Designing a minibinder against a NifU family FeS assembly protein

The target was a NifU family protein of the SUF iron-sulfur cluster assembly system from Verrucomicrobiota, or possibly one domain of it.

Target sequence: MSDPLHELYQDIILDHNKRPRHYGRLEGHSLHAEGYNPLCGDKIQVYVKLNQGTLEAVQFEAAACAICKASASMMTEALNGQGLESAEAIAQRVEALLTTDLEVDFEVEGSIAALAGVRKFPARIKCATLPWRTYQAALQGDSRVEAD

The starting design was an 83-residue minibinder with four helices: GNLEDYAALFLIMDPDDGGNIRRDIRMLFEEVKDMSPEEFLDLMRFMADRILEMYENGRISYEEYIEYLEALRELAELWFRSQ

Backbone model:
């Protein structure tokens, strides 16, 4: 018998792959970076438009595995409309969720909780973190970042 | 356990996204390439049963069901060629 929580998380990730949020090149973007994962060949573009310290738009394009694409989709959903300080807190919490043994709480993490299963597959962690690191690179004025 | 974790990596793919699905299949192959034949066949049966269950429960369309089965066949071809 399948675990209902695993089925929920699977469905959330599949939905983000089938219906990626904020997908596409952003006209008038202020910042942009490209992320690349040499292990699987994932390539992602992240576009950011800032307005007085608020993330007016965060969009992405990707030719990437399902985990990377879903993570990018969840990222844009979480970051759009946030101030820079709040966005940094979200990114730090997601990094901790994906790279440590933190207890996962869906009420706290929302759809991003669905990605916690990647921790069982160390190579897949880099797929999940790449969009977030690409966003951070864009904010820092770096045009490119590679997965570790 | 372990079968469910591997099935989850497979079932999160969008079966209609042909270019990206091959990246996922190659990554999954790297995860399973060292399984014994018995372990691998158990995984294939488990994944096929989960795909059918998703179709029967209305979670995926018939076309998606067929595309998942084709992806599963591609994984099996990679695995057998590597032996």
């Amino acid at each position: 018998m399948s675990d209902p929580l695993h089925e929920l998380y699977q469905d959330i990730i599949l939905d983000h792959n089938k219906r990626p949020r904020h997908y596409g090149r952003l006209e008038g973007h202020s910042l942009h970076a490209e992320g690349y994962n040499p292990l699987c060949g994932d390539k992602i573009q992240v576009y950011v438009k800032l307005n007085q310290g608020t993330l007016e738009a965060v969009q992405f394009e990707a030719a990437a595995c399902a985990i990377c694409k879903a993570s990018a989709s969840m990222m844009t959903e979480a970051l759009n409309g946030q101030g820079l300080e709040s966005a940094e807190a979200i990114a730090q919490r997601v990094e901790a969720l994906l790279t440590t043994d933190l207890e996962v709480d869906f009420e706290v993490e929302g759809s991003i909780a669905a990605l916690a299963g990647v921790r069982k597959f160390p190579a897949r962690i880099k797929c999940a973190t790449l969009p977030w690191r690409t966003y951070q690179a864009a904010l820092q004025g770096d045009s490119r970042v590679e997965a570790d | 356990g372990n079968l469910e974790d591997y099935a989850a990596l497979f079932l999160i793919m969008d079966p209609d996204d042909g270019g990206n699905i091959r990246r996922d299949i190659r990554m999954l192959f790297e995860e399973v390439k060292d399984m014994s034949p018995e372990e691998f066949l158990d995984l294939m049966r488990f994944m096929a049963d989960r795909i059918l269950e998703m179709y029967e429960n209305g979670r995926i369309s018939y076309e998606e069901y067929i595309e998942y089965l084709e992806a599963l066949r591609e994984l099996a071809e990679l695995w057998f060629r590597s032996q």

The site included a largely polar helical face of the target (E7, Q10, D11, N17 and K18), a stretch from A63 to I67 with C40 nearby, and a basic and aromatic patch (K120, F121 and R124). All structures and effects on binding were computed predictions, not measurements. Each design made changes to the baseline, the best binder up to that point.

The computed result for L9W+I12F was much weaker binding. In the binder's first helix, L9 had rested against target F121 and R124, and I12 against target Q10, I13, A66 and I67. The variant could not be placed reliably, so crowding by the larger rings was only a possible explanation. The starting design remained the baseline.

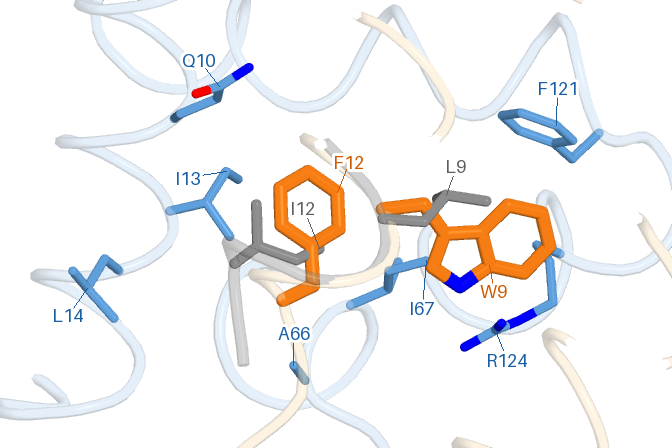
L9W+I12F near target Q10, I13, I67, F121 and R124, with old side chains gray, new ones orange and target residues blue. Each close-up shows one of several predicted models, with close polar atoms joined by dashes; the text counts only contacts that most of the models share.

I12T+D42E was likely an improvement, and became the baseline. The smaller, more polar threonine gave up target A66 and I67 but kept Q10, I13 and a backbone hydrogen bond to N17. Binder L9 now reached target I67, and binder E31 formed a salt bridge with target R124. Binder position 42, in the third helix, made no lasting contact, which suggested that threonine mattered more, though neither change was tested alone.

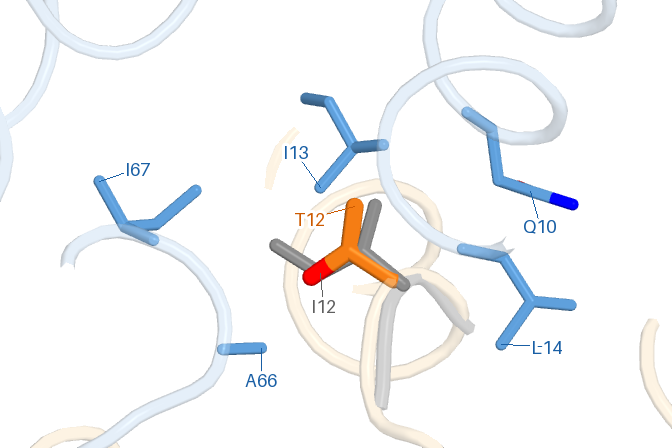
I12T beside target Q10, I13, L14, A66 and I67.

Introduced into the baseline, L11A+G18E produced a predicted gain in binding, and both changes were kept. Alanine in the first helix still touched target Q10, while binder position 18 made no steady contact before or after. The contacts did not explain the gain, although replacing glycine may have steadied the second helix.

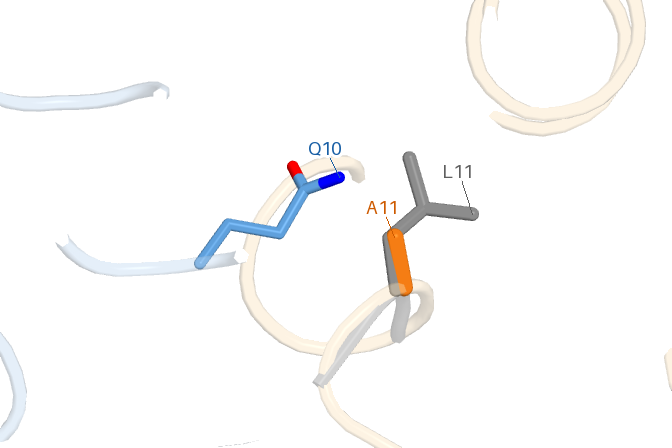
L11A beside target Q10.

In this binder, T12F+R50Q was a large predicted setback, and was dropped. Phenylalanine reached target I67, but binder L9 lost its own contact there, as though the ring had displaced it. In the third helix, glutamine lost the hydrogen bond that R50 had made to target Q10. Either change could have been responsible.

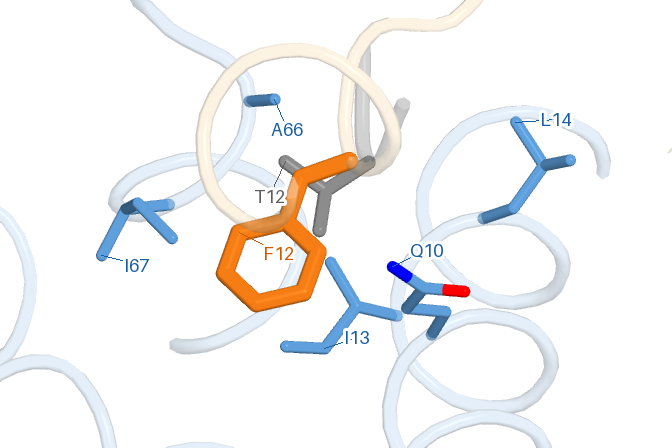
T12F among target Q10, I13, L14, A66 and I67.

L28D+R59H was expected to lower affinity sharply, and was set aside. Binder R59, in a loop, had formed salt bridges with target E7 and D11, whereas the shorter, mostly neutral histidine only grazed D11. Aspartate in the second helix turned a faint contact with target R124 into a salt bridge, but neighboring binder M27 lost target C65 and C127. The new charge pair apparently could not repay these losses.

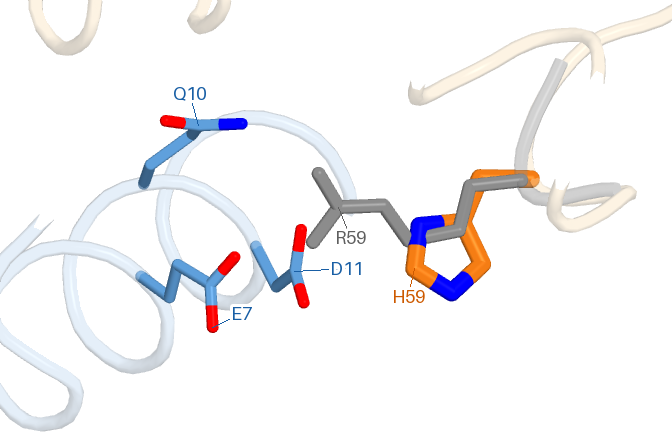
R59H near target E7, Q10 and D11.

Much weaker binding was computed for N20E+D24G, so the baseline stood. In the second helix, N20 had hydrogen-bonded to target N17 and the backbone of A64; glutamate traded those bonds for a salt bridge with target K69. Binder D24 had touched target C65 and bonded to the backbone of A66, and glycine did neither. Both changes removed bonds to the target backbone, a plausible cause of the decline.

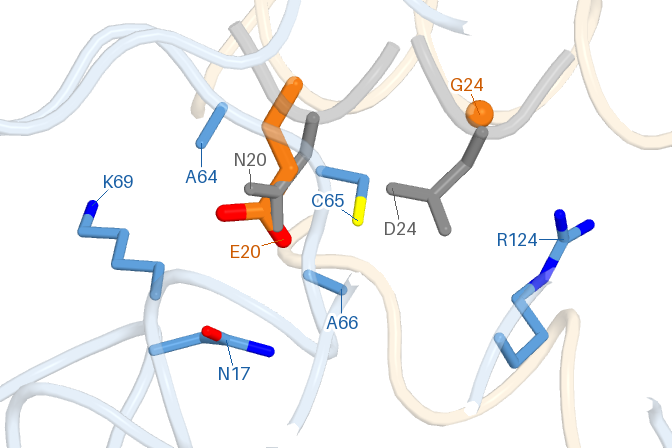
N20E+D24G near target N17, A64, C65, A66 and K69.

E4D+E31R was likely a major setback, and was not kept. Binder E4, in the first helix, had only brushed target H6, while E31, in the second, had paired with target R124. No dependable bound arrangement emerged, but facing one arginine with another could have turned attraction into repulsion.

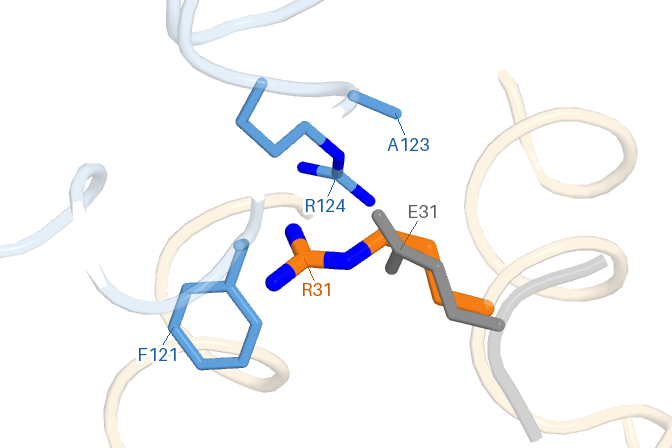
E31R laid onto the earlier design's pose, near target F121, A123 and R124.

Added to the baseline, Y6F+A8R produced a large loss in modelled binding, and was discarded. Both changes lay in the first helix. Without its hydroxyl, the ring at position 6 scarcely reached target F121, while arginine touched target H6 just as alanine had. Binder N20 also lost hydrogen bonds to target N17 and A64, suggesting a shift that spread across the interface.

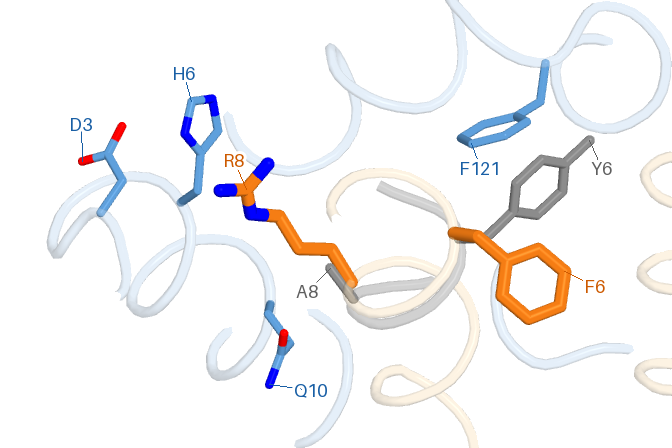
Y6F+A8R near target D3, H6, Q10 and F121.

Introduced into this binder, N20Q+E67R was a predicted improvement, and became the baseline. Glutamine, a methylene longer than asparagine, kept hydrogen bonds to target N17 and the A64 backbone and added packing against C65, although the bond between the two backbones went. Binder T12 also formed a backbone hydrogen bond to target N17. Binder position 67, in the fourth helix, stayed off the interface, so the longer amide seemed the likelier contributor.

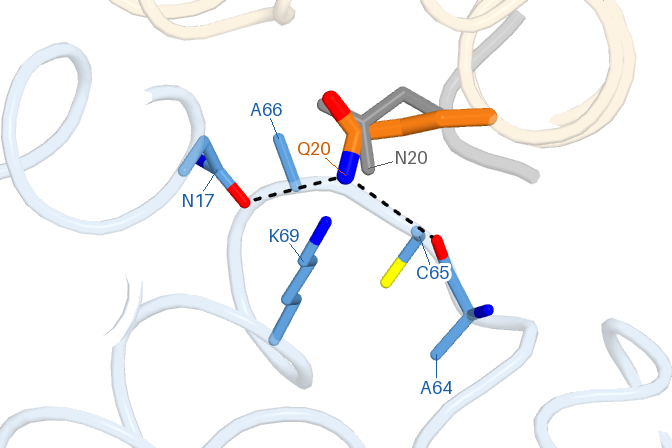
N20Q among target N17, A64, C65, A66 and K69.

G1Y+L9E was expected to lower affinity, and was dropped. The binder's first residue made no stable contact in either form. Glutamate at position 9 gained a salt bridge with target R124 but gave up leucine's packing against target I67 and F121. That partly nonpolar surface probably offered a poor setting for a charge.

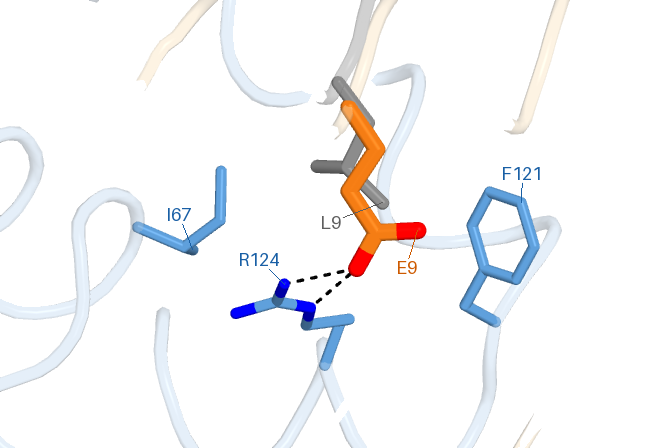
L9E beside target I67, F121 and R124.

The computed outcome for D14K+E31Q was far weaker binding, leaving the baseline in place. Lysine in the loop after the first helix still touched target N17 and K18, but now set a positive charge beside another. Glutamine at binder position 31 lost the salt bridge to target R124. Each change removed an acid near a basic target residue, so both may have cost something.

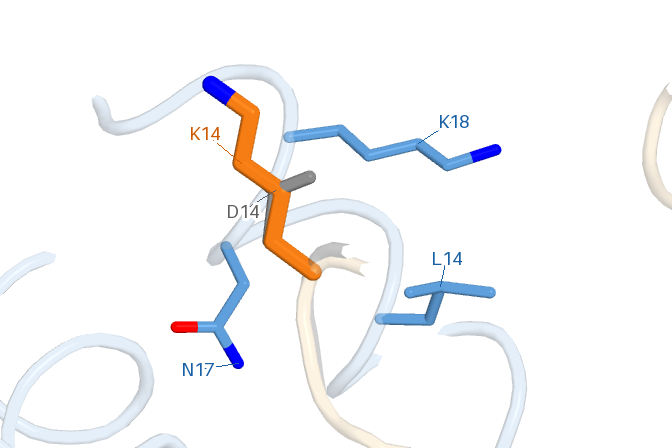
D14K near target L14, N17 and K18.

D14V+Q20H was likely a large setback, and was rejected. Valine kept the loop against target N17 and K18, though without aspartate's charge. Histidine made no lasting contact, forfeiting glutamine's hydrogen bonds and its packing against target C65 and A66. Perhaps the rigid ring could not reach where the flexible amide had.

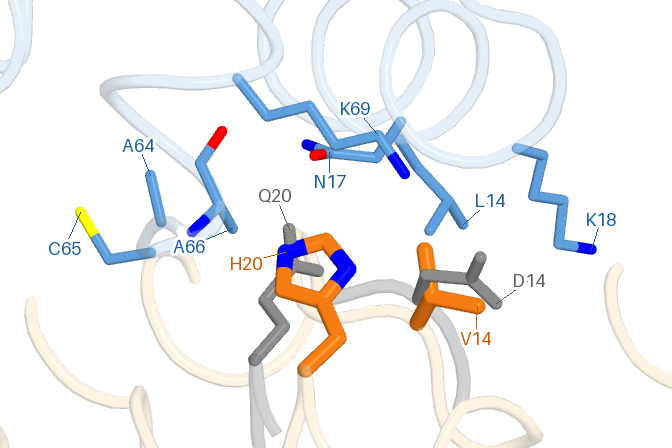
D14V+Q20H near target N17, K18, A64, C65 and A66.

Introduced into the baseline, E4F+A8Q produced essentially no net change in predicted binding, and was not carried forward. Phenylalanine lost glutamate's faint contacts with target M1, S2 and D3. Glutamine replaced a glancing contact with target Q10 by a hydrogen bond to the backbone of target H6. Either both mattered little or their effects cancelled.

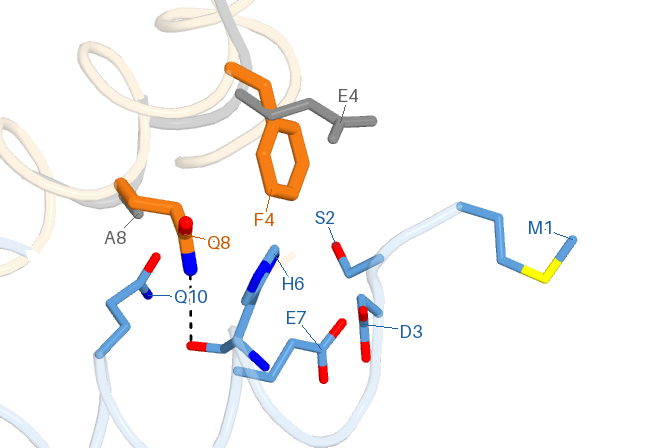
E4F+A8Q near target M1, S2, D3, H6 and Q10.

In this binder, A11L+D24V was a severe setback for modelled binding, and was discarded. Leucine lost alanine's contact with target Q10 and only skimmed target L14. Valine could make neither aspartate's hydrogen bond to the target A66 backbone nor its salt bridge with target R124. Together with D24G, this suggested that the carboxylate mattered, though both results involved a second change.

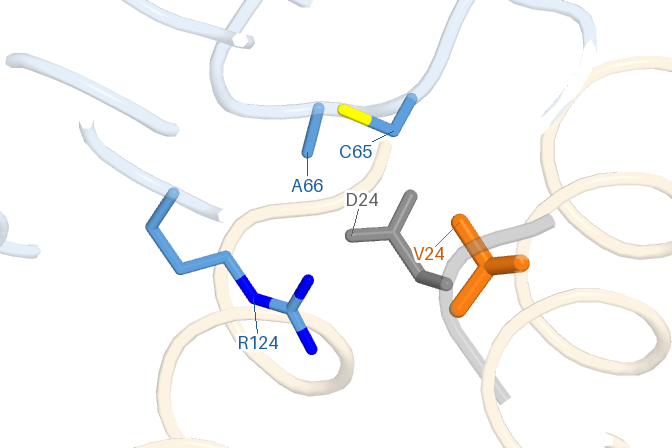
D24V beside target C65, A66 and R124.

R23I+M54Y was expected to leave affinity about intact, and the baseline stayed. Isoleucine in the second helix kept arginine's packing against target A64 and C65 but lost A63. In the third helix, tyrosine hydrogen-bonded to target Q10, which methionine had only grazed. Binder A11 and T12 meanwhile lost contact with that glutamine, so gains and losses may have balanced.

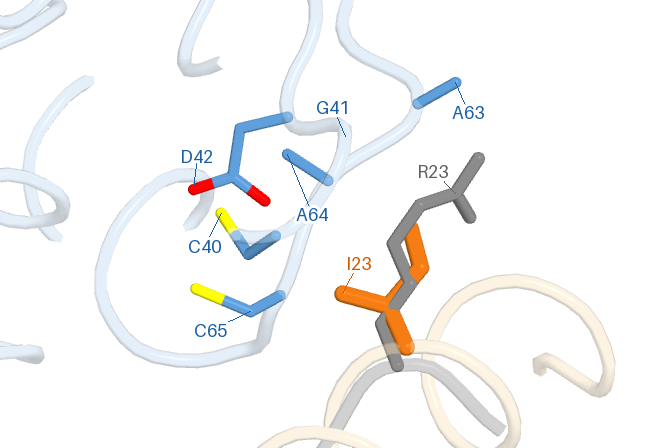
R23I near target C40, G41, D42, A63, A64 and C65.

Much weaker binding was computed for M13K+Q20N, and neither change was kept. Lysine in the loop, like methionine, lay only loosely against target L14 and A66, but brought a charge to these nonpolar residues. Asparagine kept the hydrogen bonds to target N17 and A64 and lost the packing against C65. This fitted a preference for glutamine without isolating it.

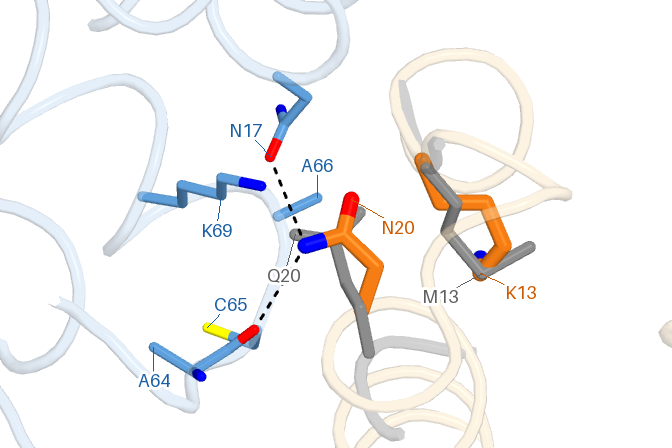
M13K+Q20N near target N17, A64, C65, A66 and K69.

L9V+A11H was likely a wash, and was not adopted. Histidine touched target Q10 as alanine had. Valine lost target I67 and F121 and hardly reached R124, but binder D5 gained a backbone hydrogen bond to that arginine, perhaps in compensation. The earlier result with L9E may therefore have reflected the added charge more than the missing packing.

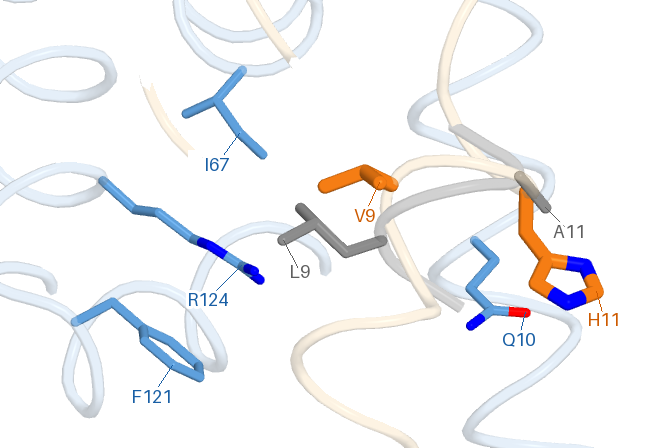
L9V+A11H near target Q10, I67, F121 and R124.

Added to the baseline, A11V+M54S produced no appreciable change in predicted binding, and was left out. Valine preserved the contact with target Q10. Methionine had only brushed target Q10 and L14, and serine still brushed Q10, so there was probably little to lose by shortening it.

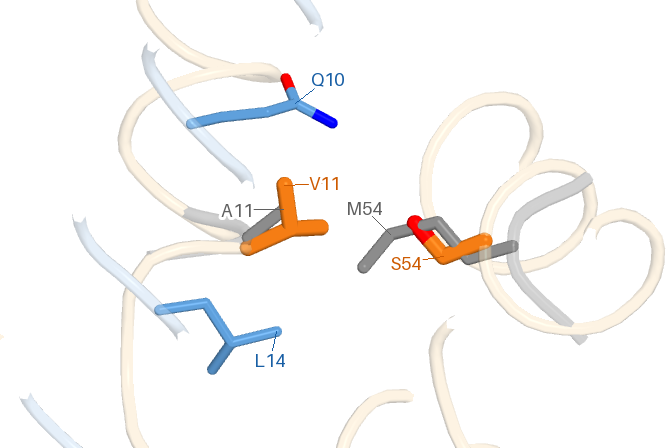
A11V+M54S beside target Q10 and L14.

Introduced into this binder, G1E+D14L was a large predicted setback, and was dropped. Binder position 1 again made no steady contact. Leucine still lay against target N17 and K18, but binder T12 lost its backbone hydrogen bond to N17. Lysine, valine and leucine had all kept the packing at position 14 in designs that fared badly, suggesting that aspartate supplied a useful charge or shaped the loop.

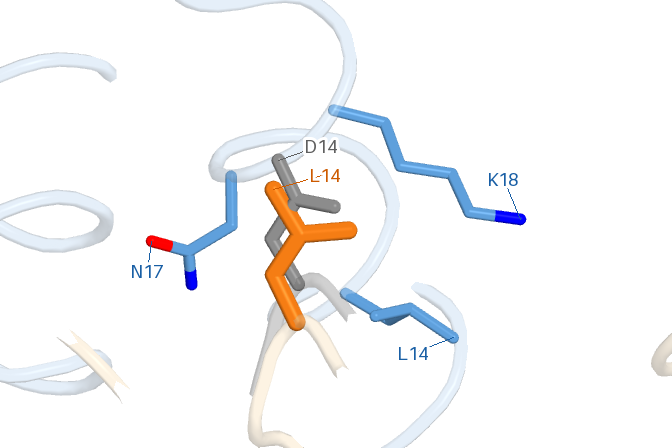
D14L near target L14, N17 and K18.

The best design overall carried L11A+I12T+G18E+N20Q+D42E+E67R. It was predicted to bind far better than the starting design, with a confidently modelled interface.

Final sequence: GNLEDYAALFATMDPDDEGQIRRDIRMLFEEVKDMSPEEFLELMRFMADRILEMYENGRISYEEYIRYLEALRELAELWFRSQ

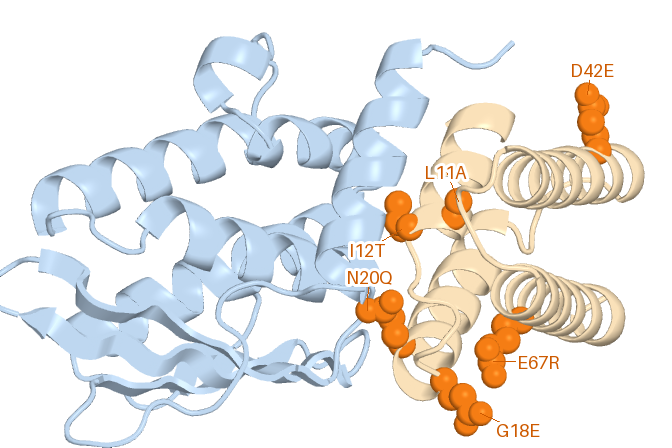
The whole final complex, with the target pale blue, the binder pale orange and side chains that differ from the start shown as orange spheres.

Taken together, the predictions favored a binder whose second helix offered glutamine at 20 and aspartate at 24 to the target backbone at A64 and A66. They also favored acids facing the target's basic residues, with binder D14 near target K18 and binder D24 and E31 near target R124. In the first helix they favored an aliphatic residue at 9, leucine or valine, and a small one, threonine, at 12. Supporting contacts came from binder D5 and Y6 around target F121, binder M27 against the target's cysteines, binder R50 and R59 at target Q10 and D11, and binder E64 at target K18.

Binder positions 11, 23 and 54 appeared to allow some variety. With the caution that every change came paired with another, the predictions argued against an aromatic ring at binder position 12, tryptophan or glutamate at 9, replacing the glutamine at 20, and removing the acids at 14, 24 or 31. They also disfavored designs that gained a salt bridge at the expense of established hydrogen bonds or nonpolar packing.